# Designing a nanobody against an ArnR1-like winged helix domain

The target is an ArnR1-like winged helix-turn-helix domain-containing protein from an unclassified Candidatus Bathyarchaeota archaeon. The sequence used may be just one domain of it.

Target sequence: MNRLLKLYRWRETCVHRNVSESFPSSSEKRSRIRLCLDVLRTISRGVAKPTNIMYRSNLSWGTLMRILDLLTEEGLVEFEIIGKRKIYRITRKGLDTLEYYRKIEEIFMSIE

The binder is a 125-residue nanobody, numbered sequentially rather than by an antibody scheme.

Starting nanobody: QVQLVESGGGLVQAGGSLRLSCAASGRTDDIYAMGWFRQAPGKEREFVAAITSSGGRTYYADSVKGRFTISRDNAKNTVYLQMNSLKPEDTAVYYCAAVNRGSARYWEASLYNYWGQGTQVTVSS

Modelled complex:
């Protein structure tokens, strides 16, 4: 139960950044969730500098900064400021979140 | 090289209010979050409240939720702790702290790089 609640809160946070009062398309919602997961995966592979994360994720700077703030607030990543730069790393919670989402994706792919 | 100076402490009767201020100076562009900790005689230092530089996200210890409010001014160099409905248990030295790291663990004193000298708050019955 607690793991499902954490997943639901994470989904709401990522989706909430761009939620319209009207019914957003399912491809728009999935795209926002996938962007957050892509950034988290990129950091999990050791990409720590925001400019490198931006290139690997093919995101605008503004969009990347919003995602990184969200991931930090949810405890999925952490950073240190060295000079004037933020250097990111994934947390234990971030790794668990990636694994949990991978398991859910496997279930749905096996249903097809 | 960040210097933190607290003010606003003092003696107040139970049920009363105080407002603490913390002014940051020096290389403040590196500060990501600021917060308050407190230490009563014979007790370990405990987390009270924190606020981030961007977005203004706030965090509170359960013991102060609903009574204390942390805020910052537009300059981002001064934070305030409004303390309402004060209890004798709130008696402590209150320390301002600042950090140049982003983490969801703002309750951990070890996260914070810079500390003030503290200001005494005494709540009499």
């Amino acid at each position: 139960m607690n793991r499902l609640l954490k997943l639901y809160r994470w989904r709401e946070t990522c989706v909430h950044r761009n939620v319209s009062e009207s019914f957003p398309s399912s491809s728009e919602k999935r795209s926002r969730i996938r962007l957050c997961l892509d950034v988290l995966r990129t950091i999990s592979r050791g990409v720590a500098k925001p400019t490198n994360i931006m290139y690997r994720s093919n995101l605008s700077w503004g969009t990347l900064m919003r995602i990184l703030d969200l991931l930090t607030e949810e405890g999925l990543v952490e950073f240190e400021i060295i000079g004037k730069r933020k250097i990111y790393r994934i947390t234990r919670k971030g790794l668990d979140t990636l694994e949990y989402y991978r398991k859910i994706e496997e279930i749905f792919m096996s249903i097809e | 090289q960040v210097q933190l100076v607290e003010s606003g402490g003092g003696l107040v009767q139970a049920g009363g209010s105080l407002r603490l201020s913390c002014a940051a100076s020096g290389r403040t562009d590196d500060i990501y979050a600021m917060g308050w900790f407190r230490q009563a005689p014979g007790k370990e230092r405990e987390f009270v409240a924190a606020i981030t530089s961007s977005g203004g996200r706030t965090y509170y210890a359960d013991s102060v939720k609903g009574r204390f409010t942390i805020s910052r001014d537009n300059a981002k160099n001064t934070v305030y702790l409004q303390m309402n409905s004060l209890k004798p248990e709130d008696t402590a030295v209150y320390y301002c702290a600042a950090v140049n790291r982003g983490s969801a663990r703002y309750w951990e004193a070890s996260l914070y790089n810079y500390w003030g000298q503290g200001t005494q708050v005494t709540v009499s019955s």

Every structure and binding outcome here is a computational prediction, not a measurement.

The site runs from the end of a target helix (T72 to E74) along a strand (E78 to I82) into a loop (G83, K84), and includes strand residue R89. Each design edits the best nanobody so far, called the reference, and is compared with it.

## CDR3 along the target strand

The R101Y, A104S variant of CDR3 is predicted to be affinity-neutral. The binder's R101 rests against target E80, whereas tyrosine lies across E78, F79, E80 and R89 and hydrogen-bonds to E78 and R89. Binder position 104 only grazes the target either way. The extra contacts bring no net gain, so the reference stands.

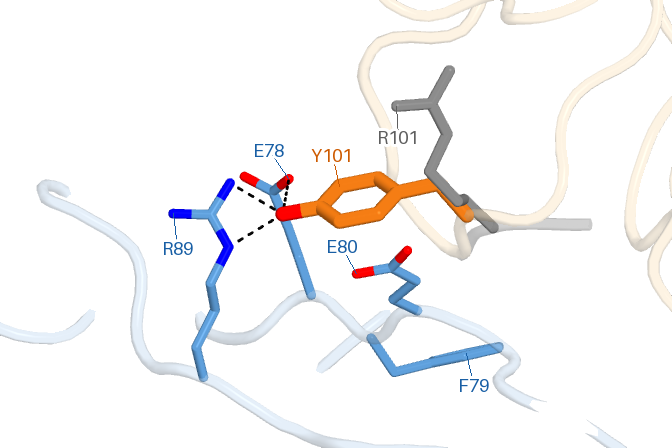
R101Y near target E78, F79, E80 and R89, with the old side chain gray, the new one orange and target residues blue. The close-ups each come from a single predicted structure, whose polar contacts are dashed; the discussion ignores those that don't recur across predictions.

With G102Y, the target is expected to find the nanobody a looser partner. The binder's G102 makes a backbone-to-backbone hydrogen bond with target F79, and the variant has no reliable docking position. Such a close approach may leave little room for a side chain.

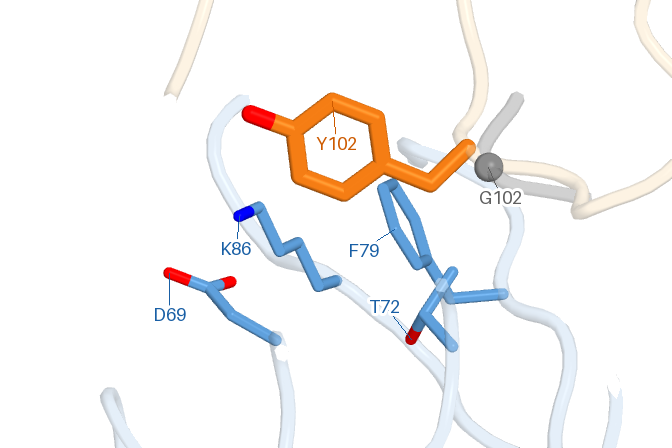
G102Y, overlaid on the reference pose, near target D69, T72, F79 and K86.

Against the reference, the modelled hold of N100F is looser. The binder's N100 pairs its backbone with that of target I81, but with phenylalanine no convincing complex forms. A bulky ring may disturb that pairing.

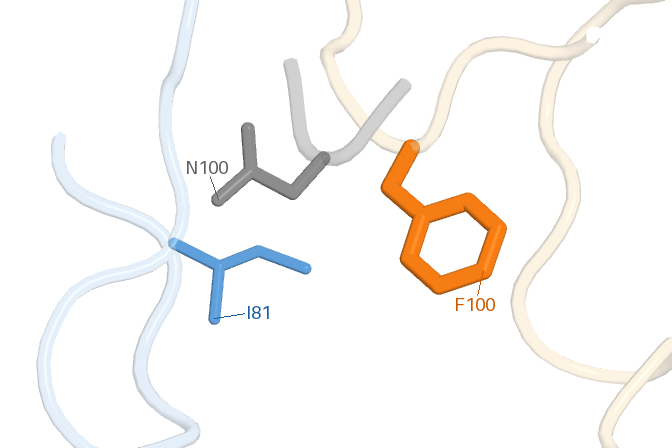
N100F near target I81.

## CDR1 and the aromatic target residue F79

Under Y32N, predicted binding is better. Tyrosine and asparagine at this CDR1 position both lie against target F79, so the contacts do not explain the gain. Y32N is carried into the reference.

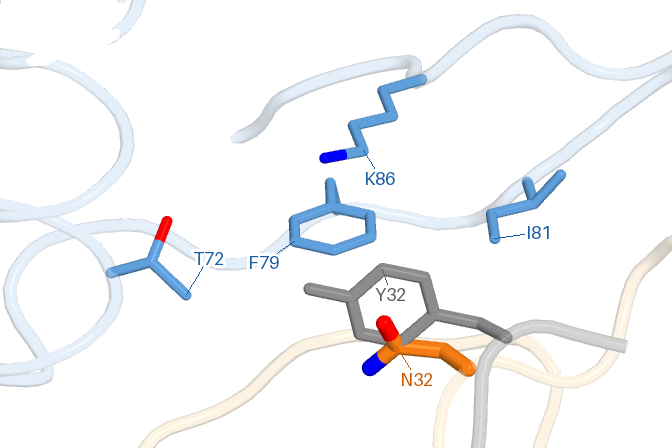
Y32N near target T72, F79, I81 and K86.

## The binding loops around the helix and strand

R105K, in CDR3, is computed to be an affinity-neutral change. Lysine keeps the positive charge but loses arginine's salt bridge to target E78, and the binder's S103 stops packing against E78 too. That bridge appears dispensable, though the reference keeps R105.

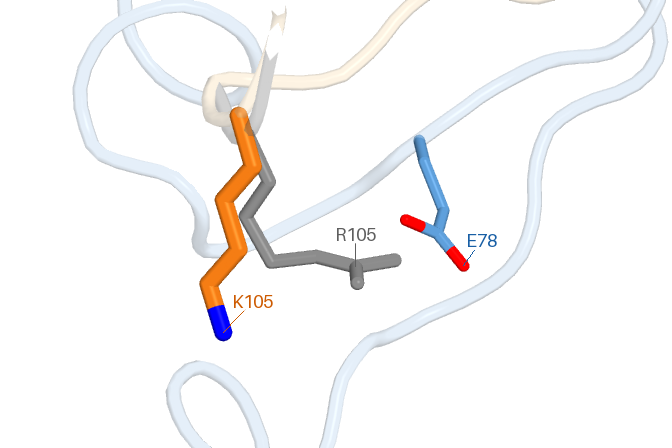
R105K near target E78.

G102W is predicted to make the nanobody a far looser partner. In place of glycine's backbone bond to target F79, there is no dependable pose. The largest side chain probably meets the same difficulty as tyrosine.

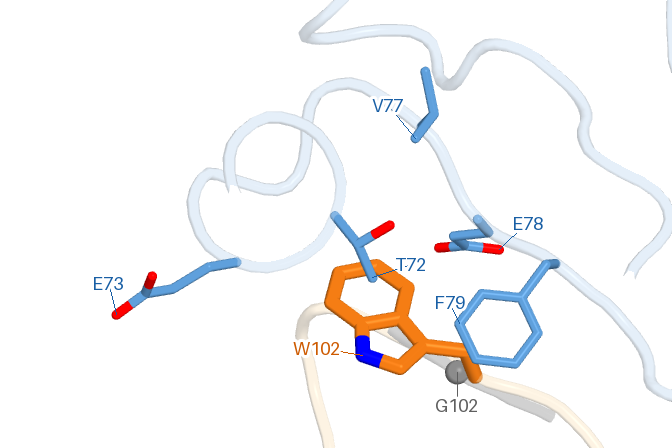
G102W, overlaid on the reference pose, near target T72, E73, E78 and F79.

With N32Y and W107F, the modelled hold is neither firmer nor looser. The restored tyrosine sits against target F79, as asparagine does, and CDR3 position 107 makes no lasting contact with either side chain. W107F could be offsetting the reversal, or asparagine's advantage may be modest. Neither edit is kept.

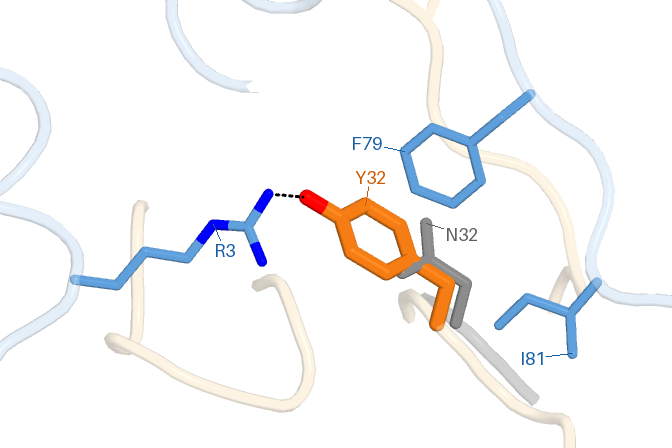
N32Y near target R3, F79 and I81.

Under N100D and R105K, predicted binding is far worse. The reference bonds to target I81 and E78 through these positions, while the variant cannot be placed reliably. R105K alone is neutral, so suspicion falls on N100D, which would put a negative charge near target E80.

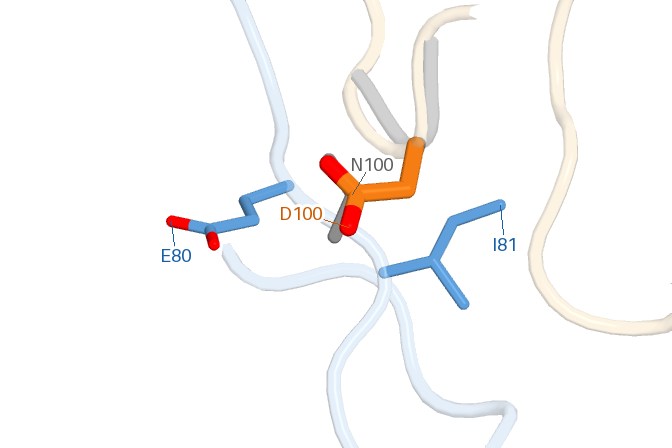
N100D, overlaid on the reference pose, near target E80 and I81.

The R57P, G102D pair is predicted to reduce affinity sharply, and yields no trustworthy complex. Proline cannot make the salt bridge that R57, in CDR2, forms with target E73. Aspartate replaces the glycine bonded to target F79. Either could be responsible.

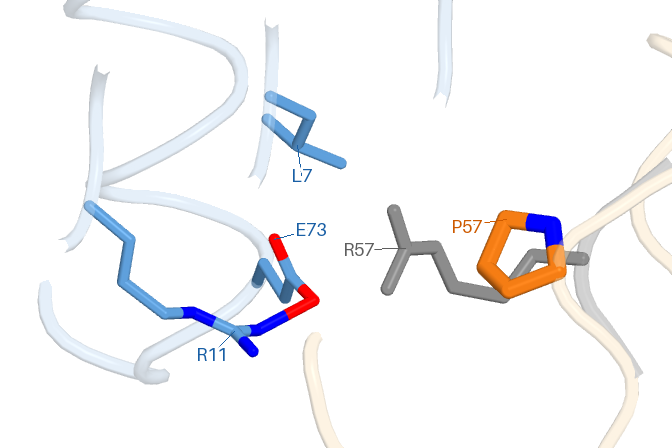
R57P, overlaid on the reference pose, near target L7, R11 and E73.

Given G102R and S103N, the target is expected to find the nanobody a far looser partner. In the reference, G102 bonds to target F79, and S103 both touches and hydrogen-bonds to target E78. The variant finds no clear pose. Losing glycine may be enough, so this says little about asparagine at 103.

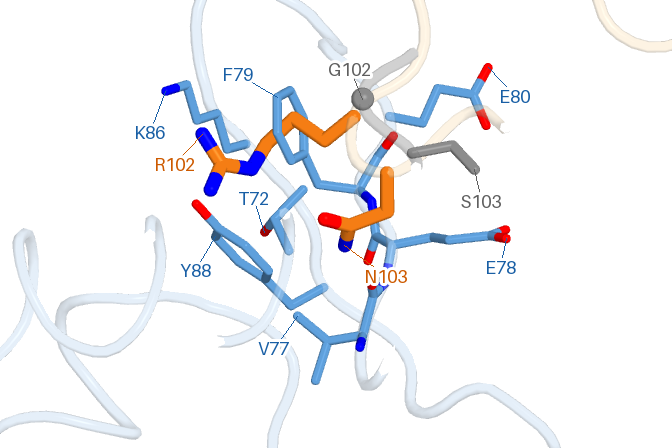
G102R and S103N, overlaid on the reference pose, near target T72, E78, F79 and E80.

## CDR3 at and away from the strand

The modelled hold of E108D is firmer than that of the reference. This edit shortens an acidic CDR3 side chain by one carbon, and neither version steadily touches the target. Contacts offer no explanation, though an effect on loop shape is possible. E108D joins Y32N in the reference.

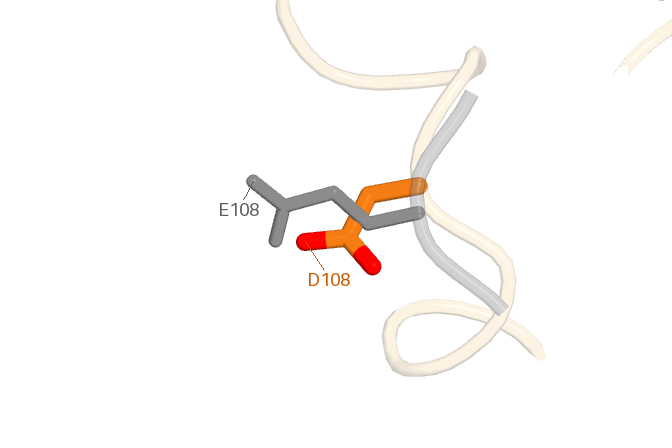
E108D, with no target residue close enough to draw.

Under S103R and R105E, computed binding is worse. Arginine at 103 still touches target E78 but lacks serine's hydrogen bond. Glutamate at 105 gives up the salt bridge to E78, along with a like-charge approach to target R89, and the binder's R57 no longer packs against target E73. Since the bridge is dispensable in R105K, the lost serine bond or the new negative charge may matter more.

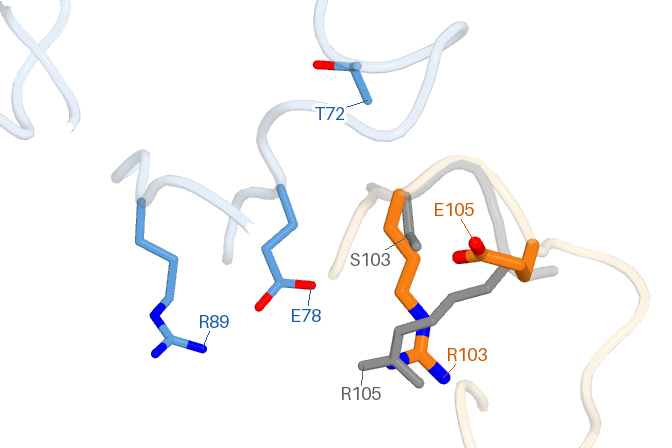
S103R and R105E near target T72, E78 and R89.

G102M is predicted to be strongly affinity-reducing. Glycine's backbone bond to target F79 again gives way to an uncertain pose. Methionine is flexible and unbranched, so the problem seems to extend beyond rings. The loop may need glycine's small size or its unusual backbone freedom.

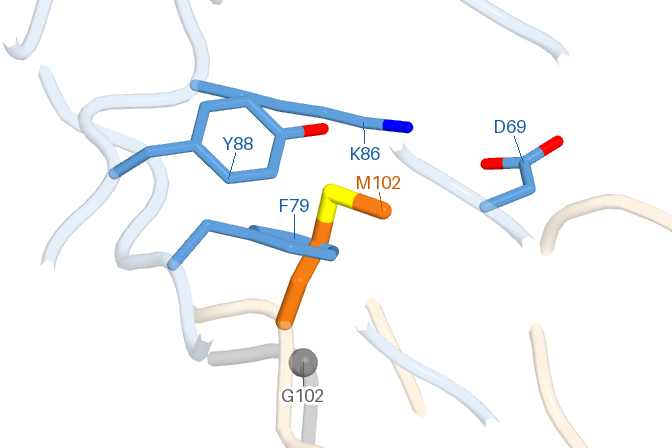
G102M, overlaid on the reference pose, near target D69, F79, K86 and Y88.

With N100Y and R101Y, the nanobody is expected to be a far looser partner. The reference N100 now grips the backbone of target I81 through both its own backbone and its side chain, while R101 rests on target E80. The variant has no credible pose. Tyrosine at 101 was tolerated earlier, alongside A104S, making N100Y the likelier cause.

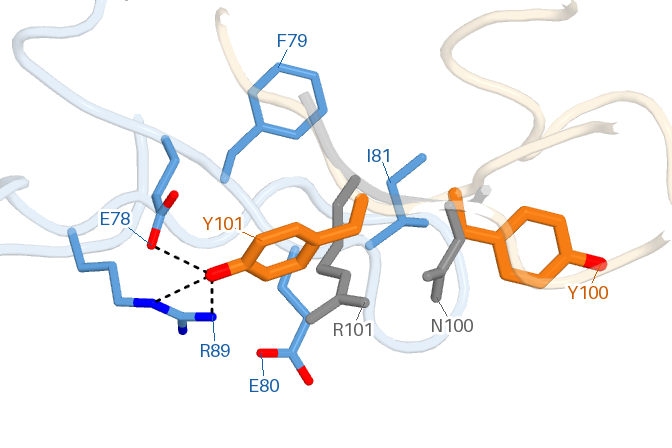
R101Y and N100Y near target E78, F79, E80, I81 and R89.

## CDR1 beside the target loop

The modelled hold of D30S is about as firm as that of the reference. The binder's D30 packs against target I81, which serine only brushes, and neighboring D29 loses its contact with target K84. These contacts seem to contribute little at this stage, and D30 stays.

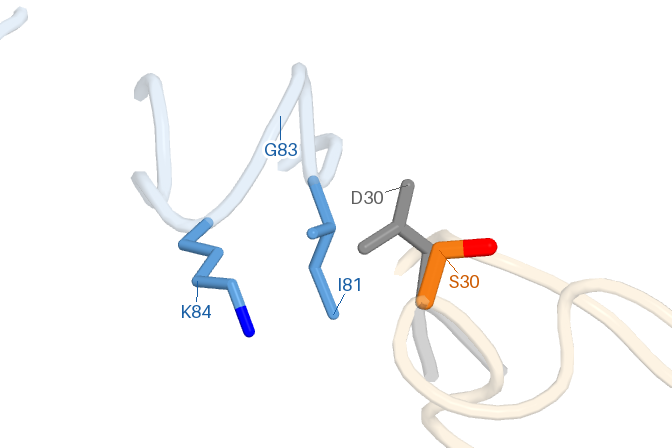
D30S near target I81, G83 and K84.

## The strand's glutamates and the supporting loops

Under S103D, predicted binding is far worse. Serine's hydroxyl can donate a hydrogen bond to target E78, whereas aspartate would set one negative charge against another. That repulsion may be why no reliable complex emerges.

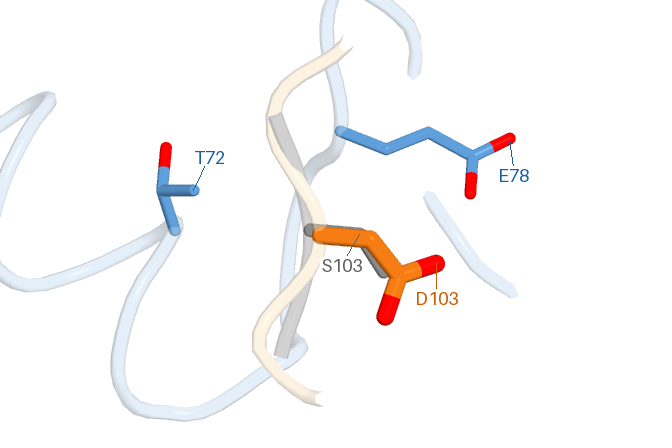
S103D near target T72 and E78.

R101L is computed to be an affinity-reducing change. Leucine packs against target E80, as arginine does, and the binder's N32 even gains contact with target I81. The contacts thus leave the loss unexplained, but arginine and the tolerated tyrosine both have polar tips, which may suit this charged surface better.

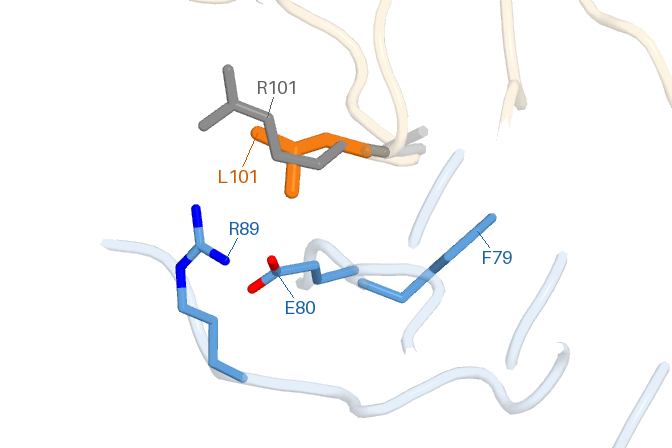
R101L near target F79, E80 and R89.

With S53L in CDR2 and V99T in CDR3, the target is predicted to find the nanobody a tighter partner. Neither position makes steady contact before or after. Elsewhere, the binder's D30 gains hydrogen bonds to the backbone of target G83 and K84, N32 reaches target I81, and R105 no longer sits close to the like-charged target R89. The loops may be settling differently, though neither edit can be credited alone. Both enter the reference.

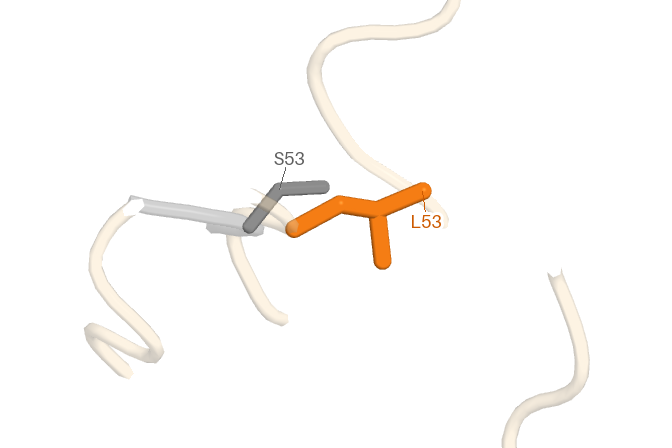
S53L, with no target residue close enough to draw.

Against this reference, the modelled hold of S103I is far looser. Isoleucine still touches target E78 but cannot hydrogen-bond to it, and the binder's N100 loses its packing against target E80. As with the other replacements here, the small hydroxyl seems hard to substitute.

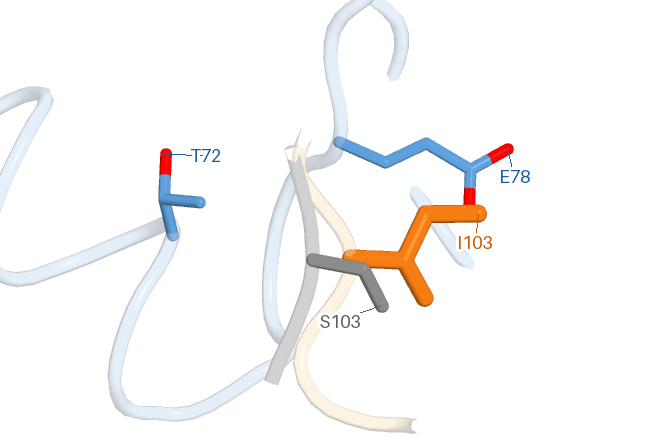
S103I near target T72 and E78.

## The whole interface

The best design overall carries Y32N, S53L, V99T and E108D. It is predicted to bind far better than the starting nanobody, with a confidently modelled interface.

Final nanobody: QVQLVESGGGLVQAGGSLRLSCAASGRTDDINAMGWFRQAPGKEREFVAAITLSGGRTYYADSVKGRFTISRDNAKNTVYLQMNSLKPEDTAVYYCAATNRGSARYWDASLYNYWGQGTQVTVSS

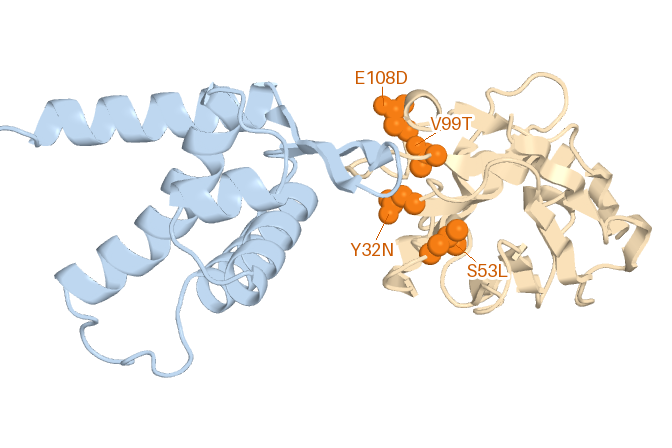
The final complex, with the target pale blue, the binder pale orange and side chains that differ from the start as orange spheres.

The predictions favor a binder whose CDR3 pairs with the target strand's backbone at F79 and I81. They call for glycine at binder position 102, asparagine at 100 to hydrogen-bond with target I81 and E80, and serine at 103 to bond with target E78. Position 101 appears to prefer a long side chain with a polar tip, and in the final model its arginine forms a salt bridge with E78.

Around this core, the binder's N32 lies against target F79 and I81, D29 and D30 meet the target loop at G83 and K84, and R57 pairs with target E73. R57 is never edited alone, so its importance is uncertain.

The predictions argue against any side chain tried at binder position 102, rings or a negative charge at 100, acidic or hydrophobic replacements at 103, and leucine at 101. The favored edits leave this core intact, and most lie at positions that make no steady contact with the target.